Engineer: The target is the transposase putative helix-turn-helix domain-containing protein: MLLGFKTELHPNNRQKTLLAKHAGVARHAYNWGLWLTRNILDHNSNNSSGKLKFPTSIDLHKLLVAMVKPNNYWYYEVSKTAPQYALRYLSNAWKRCFSKVSAQPKFKKKR

The starting nanobody, numbered sequentially, is: EVQLVESGGGVVQPGGSLRLSCVASRITFGLYFAAWYRQTPGNQRDWLATIDYADSTTYADSVKGRFTVSRDNAKNTVYLQMNSLRPEDTALYYCRDLLGDYWGQGTLVTVSS

Backbone model:
Amino acid sequence: MLLGFKTELHPNNRQKTLLAKHAGVARHAYNWGLWLTRNILDHNSNNSSGKLKFPTSIDLHKLLVAMVKPNNYWYYEVSKTAPQYALRYLSNAWKRCFSKVSAQPKFKKKR
Amino acid sequence: EVQLVESGGGVVQPGGSLRLSCVASRITFGLYFAAWYRQTPGNQRDWLATIDYADSTTYADSVKGRFTVSRDNAKNTVYLQMNSLRPEDTALYYCRDLLGDYWGQGTLVTVSS
């Protein structure tokens, strides 16, 4: 009868995969949100009429659910807090930029 | 490539109504930021109305109270309901996808007695 003791040889590999998925989702959501917000600002600077409201982090998350998640199934493999925090971080970066404390937010690279 | 097609234009008497449609095809994320414009001969395109992803709308003063923009995301369609039409509303009407800066070919509205 072979009764083995449990070992934790595999939790690190599963944890590494899940962390990588969360990081990928967060980076993608941040970069998508930056793309969207830059397009809104460019539209508003080039048009004297029909200006668009600059989105809050809540608005960005609603837009991400409508525009991004349906075509990117891997978003559903992680906690929804990953994209939410990424978009809140982006919103705070824009607030600092509009207050002239920091430069415009920059796209994040994969490492 | 995105294609926008306006329809619903035609000839109407002053005081009449028309509903224009703008259908988007070959689009990956829907018509979430859309606007209506119109153009008379020899003039630039005039902005009329904008609708954002949350159905928030804004209007030019010349059409406020008479025109209403709306959206049906299931059909990738944006509408312009035009009421109390006047001869000066005679124009070629365009829809525009604001994110991709795409325009339709336009639909002609003629208001004459």
């Amino acid at each position: 009868m072979l009764l083995g003791f449990k070992t934790e040889l595999h939790p690190n590999n599963r944890q590494k995969t899940l962390l990588a998925k969360h990081a990928g989702v967060a980076r993608h959501a941040y970069n998508w949100g930056l793309w969207l917000t830059r397009n809104i600002l460019d539209h508003n600077s080039n048009n004297s009429s029909g200006k668009l409201k600059f989105p809050t982090s809540i608005d960005l998350h609603k837009l991400l659910v409508a525009m991004v998640k349906p075509n990117n199934y891997w978003y559903y493999e992680v906690s929804k807090t990953a994209p939410q925090y990424a978009l809140r971080y982006l919103s705070n970066a824009w607030k600092r930029c509009f207050s002239k404390v920091s430069a415009q937010p920059k796209f994040k690279k994969k490492r | 490539e995105v294609q926008l097609v306006e329809s619903g234009g035609g000839v109407v008497q002053p005081g009449g109504s028309l509903r224009l449609s703008c259908v988007a095809s070959r689009i990956t994320f829907g018509l979430y930021f859309a606007a209506w414009y119109r153009q008379t001969p020899g003039n630039q395109r005039d902005w009329l109305a904008t609708i954002d992803y949350a159905d928030s709308t804004t209007y030019a003063d010349s059409v406020k109270g008479r025109f209403t923009v709306s959206r049906d995301n299931a059909k990738n369609t944006v509408y312009l309901q035009m009421n109390s039409l006047r001869p000066e509303d005679t124009a070629l009407y365009y829809c525009r996808d604001l994110l991709g800066d795409y325009w339709g070919q336009g639909t002609l509205v003629t208001v004459s007695s």

Analyst: All structures and effects on binding here are computed, not measured.

Engineer: Does Y32K/F33N/T50Y/Y53D sacrifice binding strength?

Analyst: Yes, predicted strength drops sharply, and the binder has no reliable placement. Its CDR1 residues Y32 and F33 and CDR2 residue Y53 normally cover a largely hydrophobic target surface including I40, L63 and M67. Polar replacements probably suit it poorly, though no single substitution can be blamed.

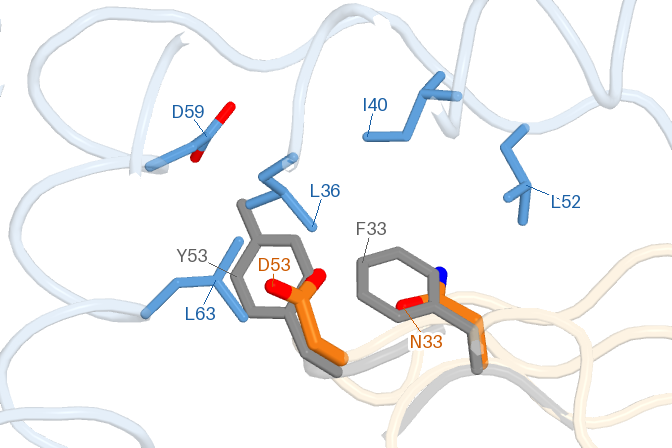
F33N and Y53D are overlaid on the incumbent's pose near target I40, L52, D59 and L63, with old side chains gray, new ones orange and target residues blue. In every panel, a dashed line is a polar contact in that particular model; a bond that most other predictions lack is treated as absent in the text.

Engineer: How does L98G compare with the incumbent in affinity?

Analyst: It is predicted to fall far short, with an uncertain pose. In CDR3, L98 rests against target H43 and L52. Glycine removes that side chain and may also make the loop too flexible.

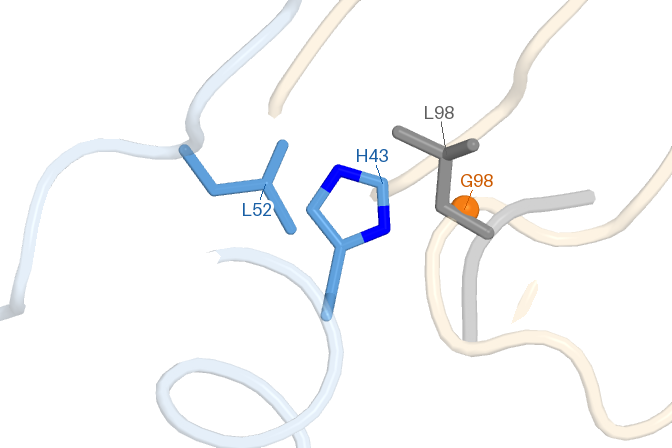
L98G is shown with target H43 and L52.

Engineer: What does Y32D/T50I/R96Q do to the strength of the complex?

Analyst: It weakens the modelled complex and leaves the pose in doubt. The binder gives up Y32, which lies against target A66 and M67, and R96, which hydrogen-bonds to target N47. Aspartate seems ill suited to that nonpolar patch, but its effect is not isolated.

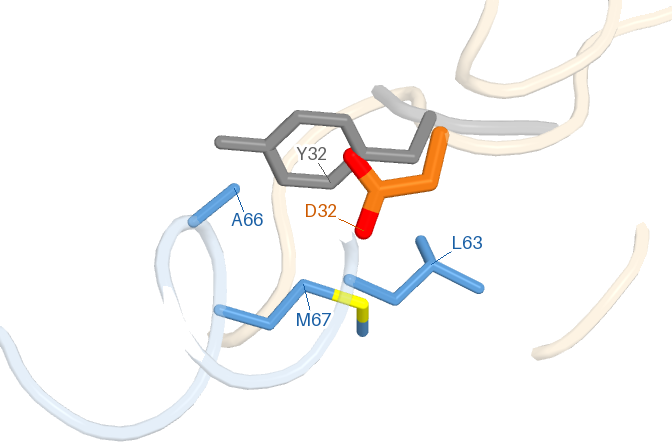
Y32D is overlaid on the incumbent's pose beside target L63, A66 and M67.

Engineer: How does Y32I alter recognition of the target?

Analyst: Predicted recognition worsens greatly, and no dependable pose emerges. Isoleucine is hydrophobic, so that property alone seems insufficient beside target A66 and M67. Tyrosine's broad, flat shape probably matters.

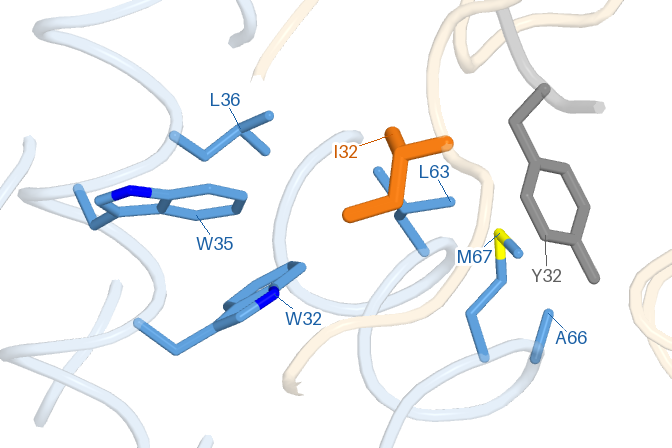
Y32I is shown with target L63, A66, M67 and nearby residues.

Engineer: Would you keep F29V/F33M/Y53K or drop it?

Analyst: Drop it; predicted binding suffers badly and the placement is unreliable. The binder loses the rings that meet target M67, I40 and L63. Lysine could in principle pair with target D59, but any such benefit fails to rescue the combination.

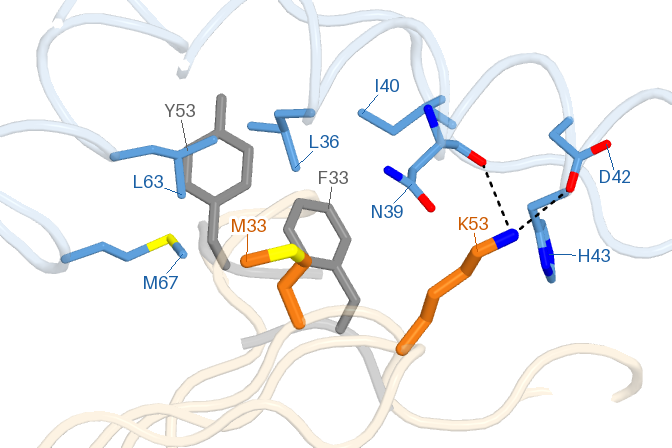
F33M and Y53K are shown with target residues including L36, I40 and L63.

Engineer: Does Y32R/F33L/T50I/R96I cost binding strength?

Analyst: Yes, a great deal in the prediction, with no settled pose. Leucine keeps the binder's position 33 nonpolar but offers less surface to target I40, L52 and L63. Losing the Y32 ring or the hydrogen bond from R96 could also contribute.

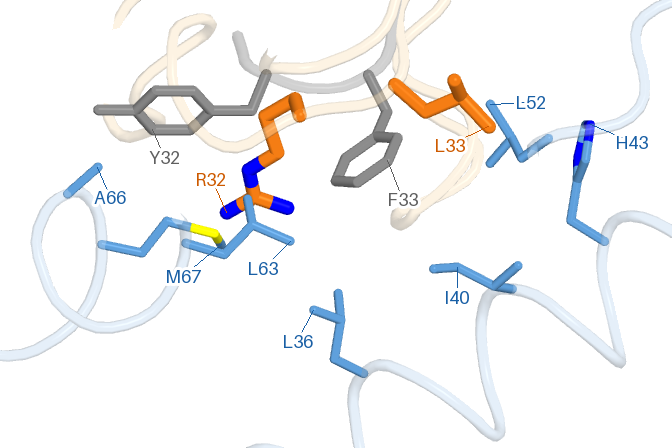
F33L and Y32R are overlaid on the incumbent's pose near target I40, L52, L63 and M67.

Engineer: Where does F29V/Y53W/L98A stand against the incumbent in affinity?

Analyst: It is predicted to match it closely, so the incumbent stays. Valine still reaches target M67, and tryptophan covers target D59 and L63 without tyrosine's hydrogen bond. Alanine only grazes target H43, while binder L99 shifts from target L36 to I40 and L52, perhaps compensating. The hydrogen bond from binder R96 also disappears, suggesting that it is dispensable.

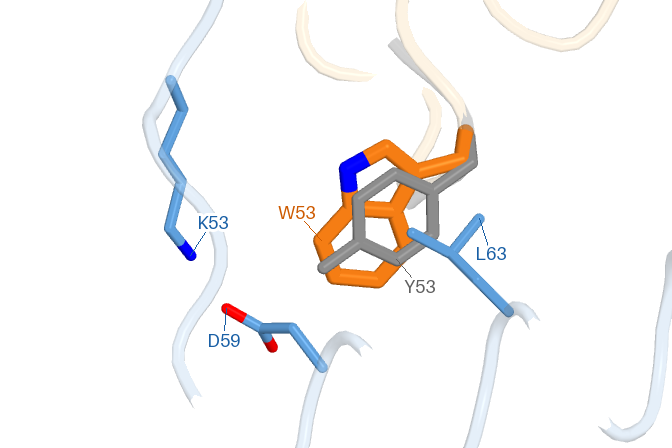
Y53W is shown with target K53, D59 and L63.

Engineer: What does Y53L do to the complex?

Analyst: It weakens predicted binding and makes the pose uncertain. Leucine offers neither a ring nor a hydrogen bond to target D59. Since the tryptophan design manages without that bond, the ring against target D59 and L63 is the likelier loss.

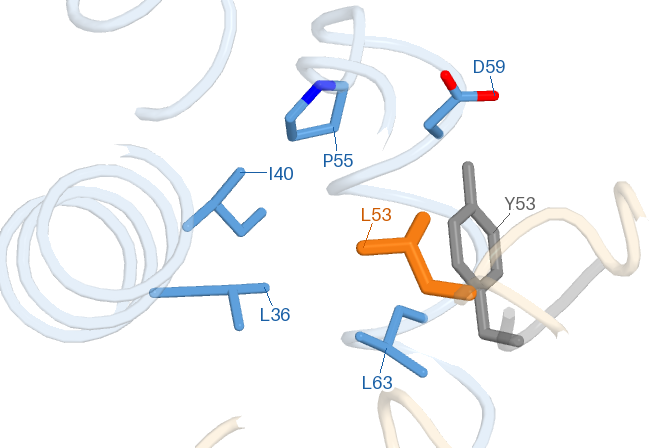
Y53L is shown with target P55, D59, L63 and nearby residues.

Engineer: How does L99Y change recognition?

Analyst: Predicted recognition improves greatly, making this the new incumbent. In CDR3, leucine meets target L36; tyrosine also reaches target W35 and M67 and hydrogen-bonds to target W32. The longer reach probably fills this hydrophobic area better. Elsewhere, binder D52 gains a hydrogen bond to the backbone of target K53, Y32 picks up target L63, F33 trades target L63 for L36, and R96 loses its hydrogen bond.

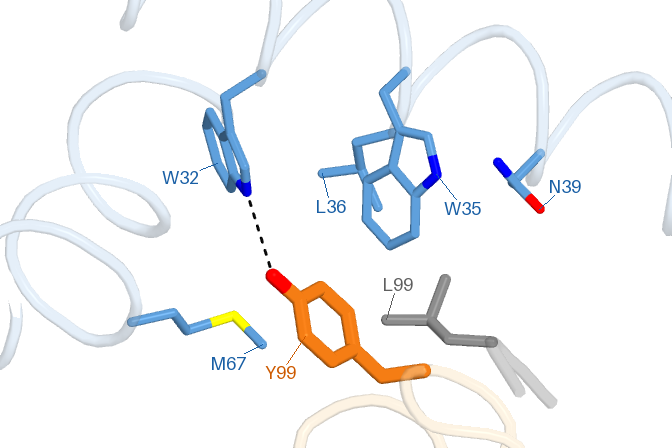
L99Y is shown with target W32, W35, L36, N39 and M67.

Engineer: Is Y53M one to keep or drop?

Analyst: Drop it; predicted binding falls steeply, without a trustworthy pose. Binder Y53 now lies against target K53, P55, D59 and L63, hydrogen-bonding to D59 and the K53 backbone. Flexible methionine probably cannot replace a rigid ring across that surface.

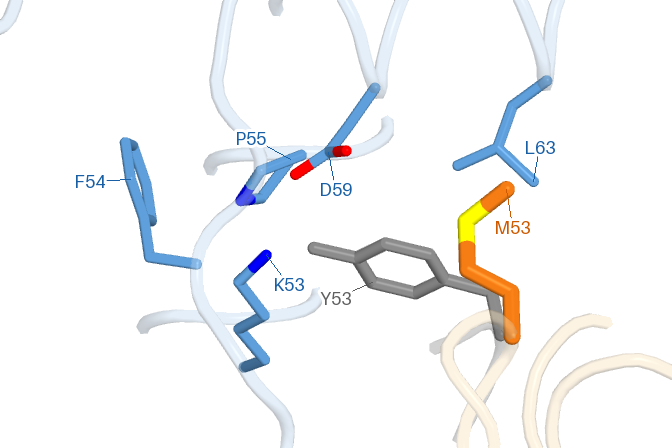
Y53M is overlaid on the incumbent's pose beside target K53, P55, D59 and L63.

Engineer: Does F33D/Y53H/L98F give up binding strength?

Analyst: Yes, the predicted loss is large and the placement doubtful. Aspartate puts a charge where binder F33 meets target L36, I40 and L52, which is plausibly costly. The smaller, more polar ring at 53 and the bulkier residue at 98 cannot be judged separately.

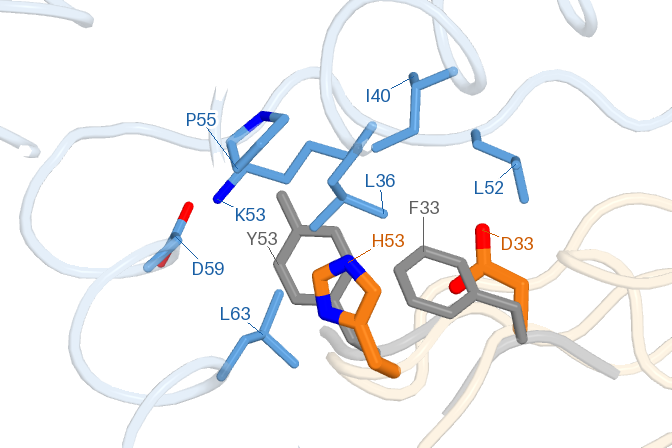
Y53H and F33D are overlaid on the incumbent's pose near target L36, I40, L52, D59 and L63.

Engineer: How does T28H/Y32I/T50H/D52Q compare in affinity?

Analyst: It is predicted to fall well below the incumbent. Binder H50 gains a hydrogen bond to the backbone of target K51, and Q52 keeps the one to target K53. However, H28 loses target N71, and I32 retains M67 but not L63 or A66. Binder F33 also loses target I40, and Y53 its bond to target D59. The gains apparently cannot offset these losses.

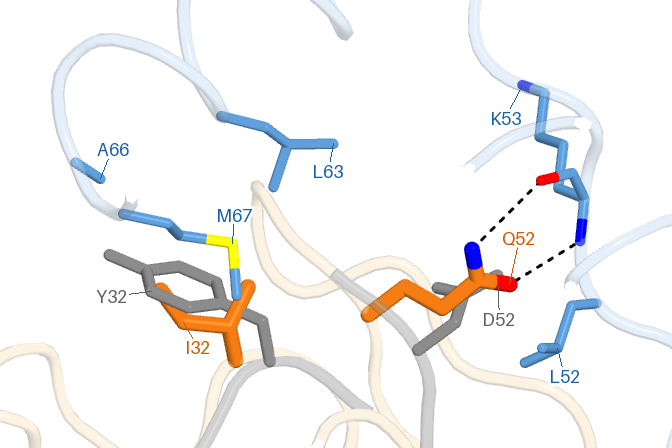
Y32I and D52Q are shown with target L52, K53, L63, A66 and M67.

Engineer: What does F29M/Y32F/D52Y do to the strength of the complex?

Analyst: It greatly weakens the modelled complex, leaving the pose unresolved. The binder keeps a ring at 32 but loses its hydroxyl, swaps the ring beside target M67 at 29, and replaces the aspartate that bonds to the target's K53 backbone. The contacts do not reveal which matters most.

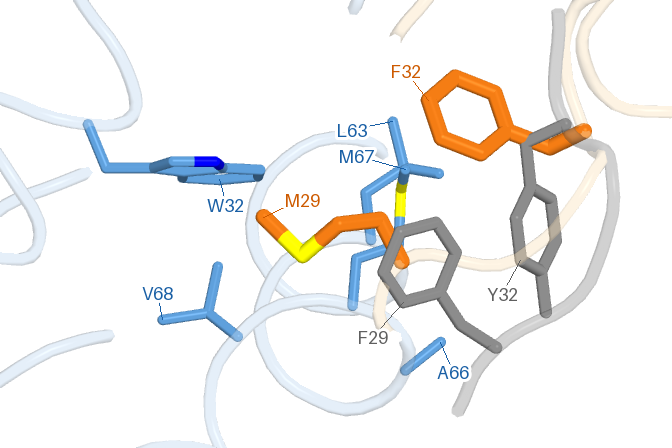
Y32F and F29M are overlaid on the incumbent's pose near target L63, A66 and M67.

Engineer: How does F29Y/Y53F/Y99M/G100Y affect recognition?

Analyst: Predicted recognition improves, and this becomes the incumbent. Binder Y29 keeps target M67, and F53 covers the same surface as tyrosine without its hydrogen bonds. In CDR3, M99 gives up target W32 and M67, keeps W35 and L36, and adds N39 and I40. Y100 meets target W35, where glycine makes no steady contact. Wider nonpolar coverage may explain the gain, but the credit belongs to the set.

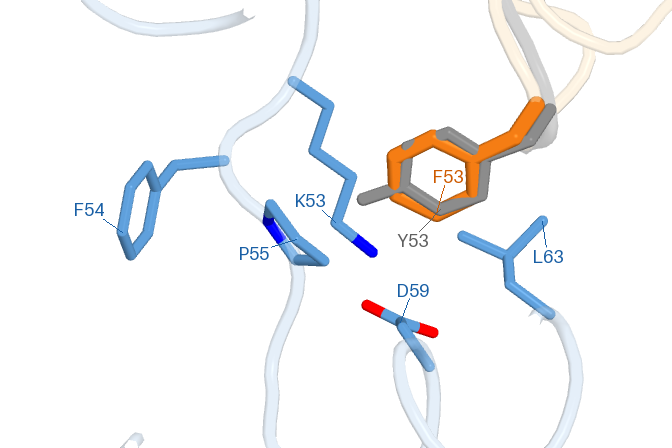
Y53F is shown with target K53, F54, P55, D59 and L63.

Engineer: Would you keep S56D or drop it?

Analyst: Either way; predicted binding hardly shifts, so the incumbent keeps serine. This CDR2 position has no steady contact, and aspartate only brushes target K53. The opposite charges are probably too exposed to contribute much.

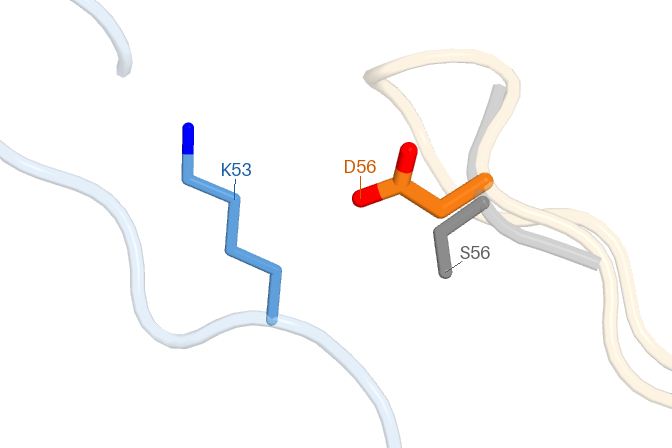
S56D is shown with target K53.

Engineer: Does G30P/A34T/T58S sacrifice binding strength?

Analyst: No, predicted strength improves, and all of these substitutions carry forward. In CDR1, proline meets target A66 and M67, which glycine does not steadily reach, and binder T28 gains a backbone hydrogen bond to target N71. Binder T34 makes no steady contact, and S58 only skims target G50 and K51. Proline may both add contact and stiffen the loop, though its effect is not isolated.

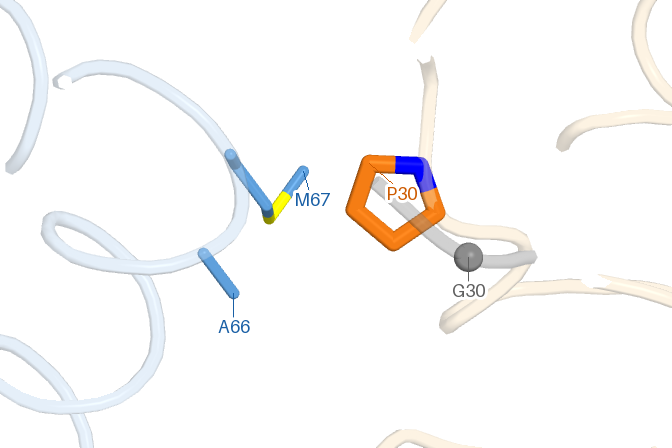
G30P is shown with target A66 and M67.

Engineer: How does Y32V/F53V/L98N measure up in affinity?

Analyst: It is predicted to trail the incumbent by a wide margin, with no reliable placement. Small valines replace the rings flanking target L63, and polar asparagine replaces the leucine against target H43 and L52. This fits the earlier losses with nonaromatic residues at binder positions 32 and 53.

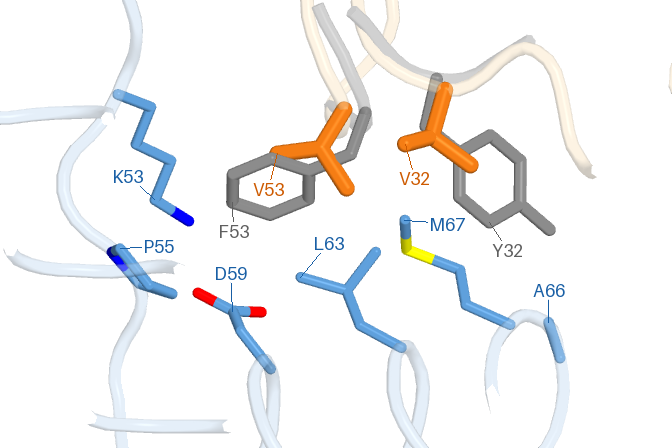
F53V and Y32V are overlaid on the incumbent's pose near target P55, D59, L63 and M67.

Engineer: What does Y32F/F33R/D52Y/L98P do to the complex?

Analyst: It weakens predicted binding severely, and the pose is uncertain. Arginine brings a charge to the spot where binder F33 meets target L36, I40, L52 and M67. Proline may distort CDR3, and Y32F/D52Y also appears in an earlier unfavorable design, so there are several possible causes.

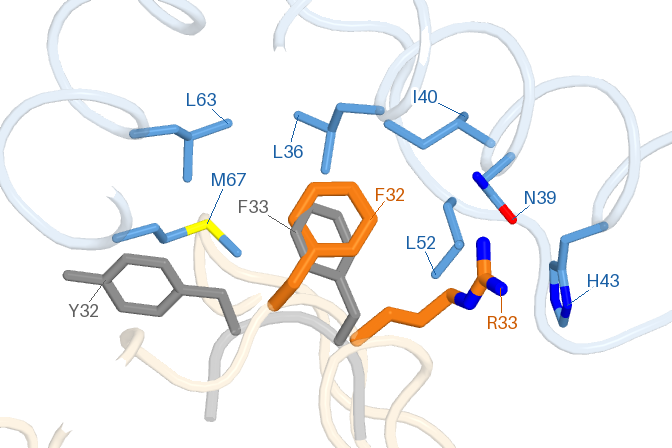
Y32F and F33R are overlaid on the incumbent's pose near target L36, I40, L52, L63 and M67.

Engineer: How does P30V/T50S/S58D/Y100F alter recognition?

Analyst: Predicted recognition worsens markedly, with no dependable pose. The binder loses the proline against target A66 and M67, trims the side chains touching target G50 and W35, and adds a charge near target K51. These mostly modest changes do not clearly explain so large a drop.

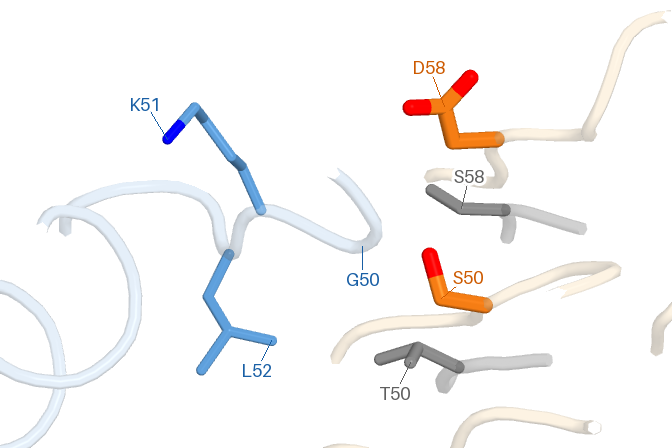
S58D and T50S are shown with target G50, K51 and L52.

Engineer: Which design is best overall?

Analyst: The incumbent, carrying F29Y/G30P/A34T/Y53F/T58S/L99M/G100Y. It is predicted to bind far better than the start, with a confidently modelled interface.

Its sequence is: EVQLVESGGGVVQPGGSLRLSCVASRITYPLYFTAWYRQTPGNQRDWLATIDFADSTSYADSVKGRFTVSRDNAKNTVYLQMNSLRPEDTALYYCRDLMYDYWGQGTLVTVSS

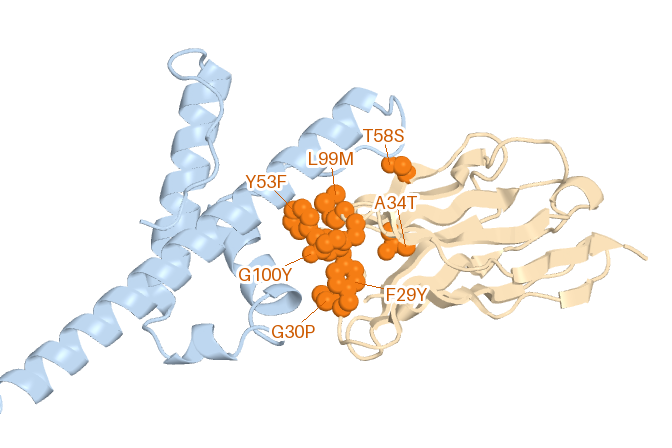
The final complex shows the target in pale blue, the binder in pale orange and side chains that differ from the start as orange spheres.

Engineer: What does this target want from a binder?

Analyst: The predictions favor broad nonpolar coverage of its helices. In the binder, that means tyrosine at 32 against target L63, A66 and M67, and phenylalanine at 33 against target L36, I40, L52 and M67, although 33 is never varied alone. Position 53 favors a sizeable aromatic ring over target K53, P55, D59 and L63, with hydrogen bonding apparently optional.

In CDR3, the predictions favor leucine at 98 and more reach than leucine at 99: tyrosine, or methionine alongside Y100, to cover target W35 and L36. Binder P30 belongs to a favorable combination, while T28 and D52 supply hydrogen bonds to target N71 and the K53 backbone.

They argue against aliphatic replacements at binder positions 32 and 53, glycine at 98 and, less directly, charges at 32, 33 or 53. Extra hydrogen bonds at the edge seem a poor exchange for those central contacts.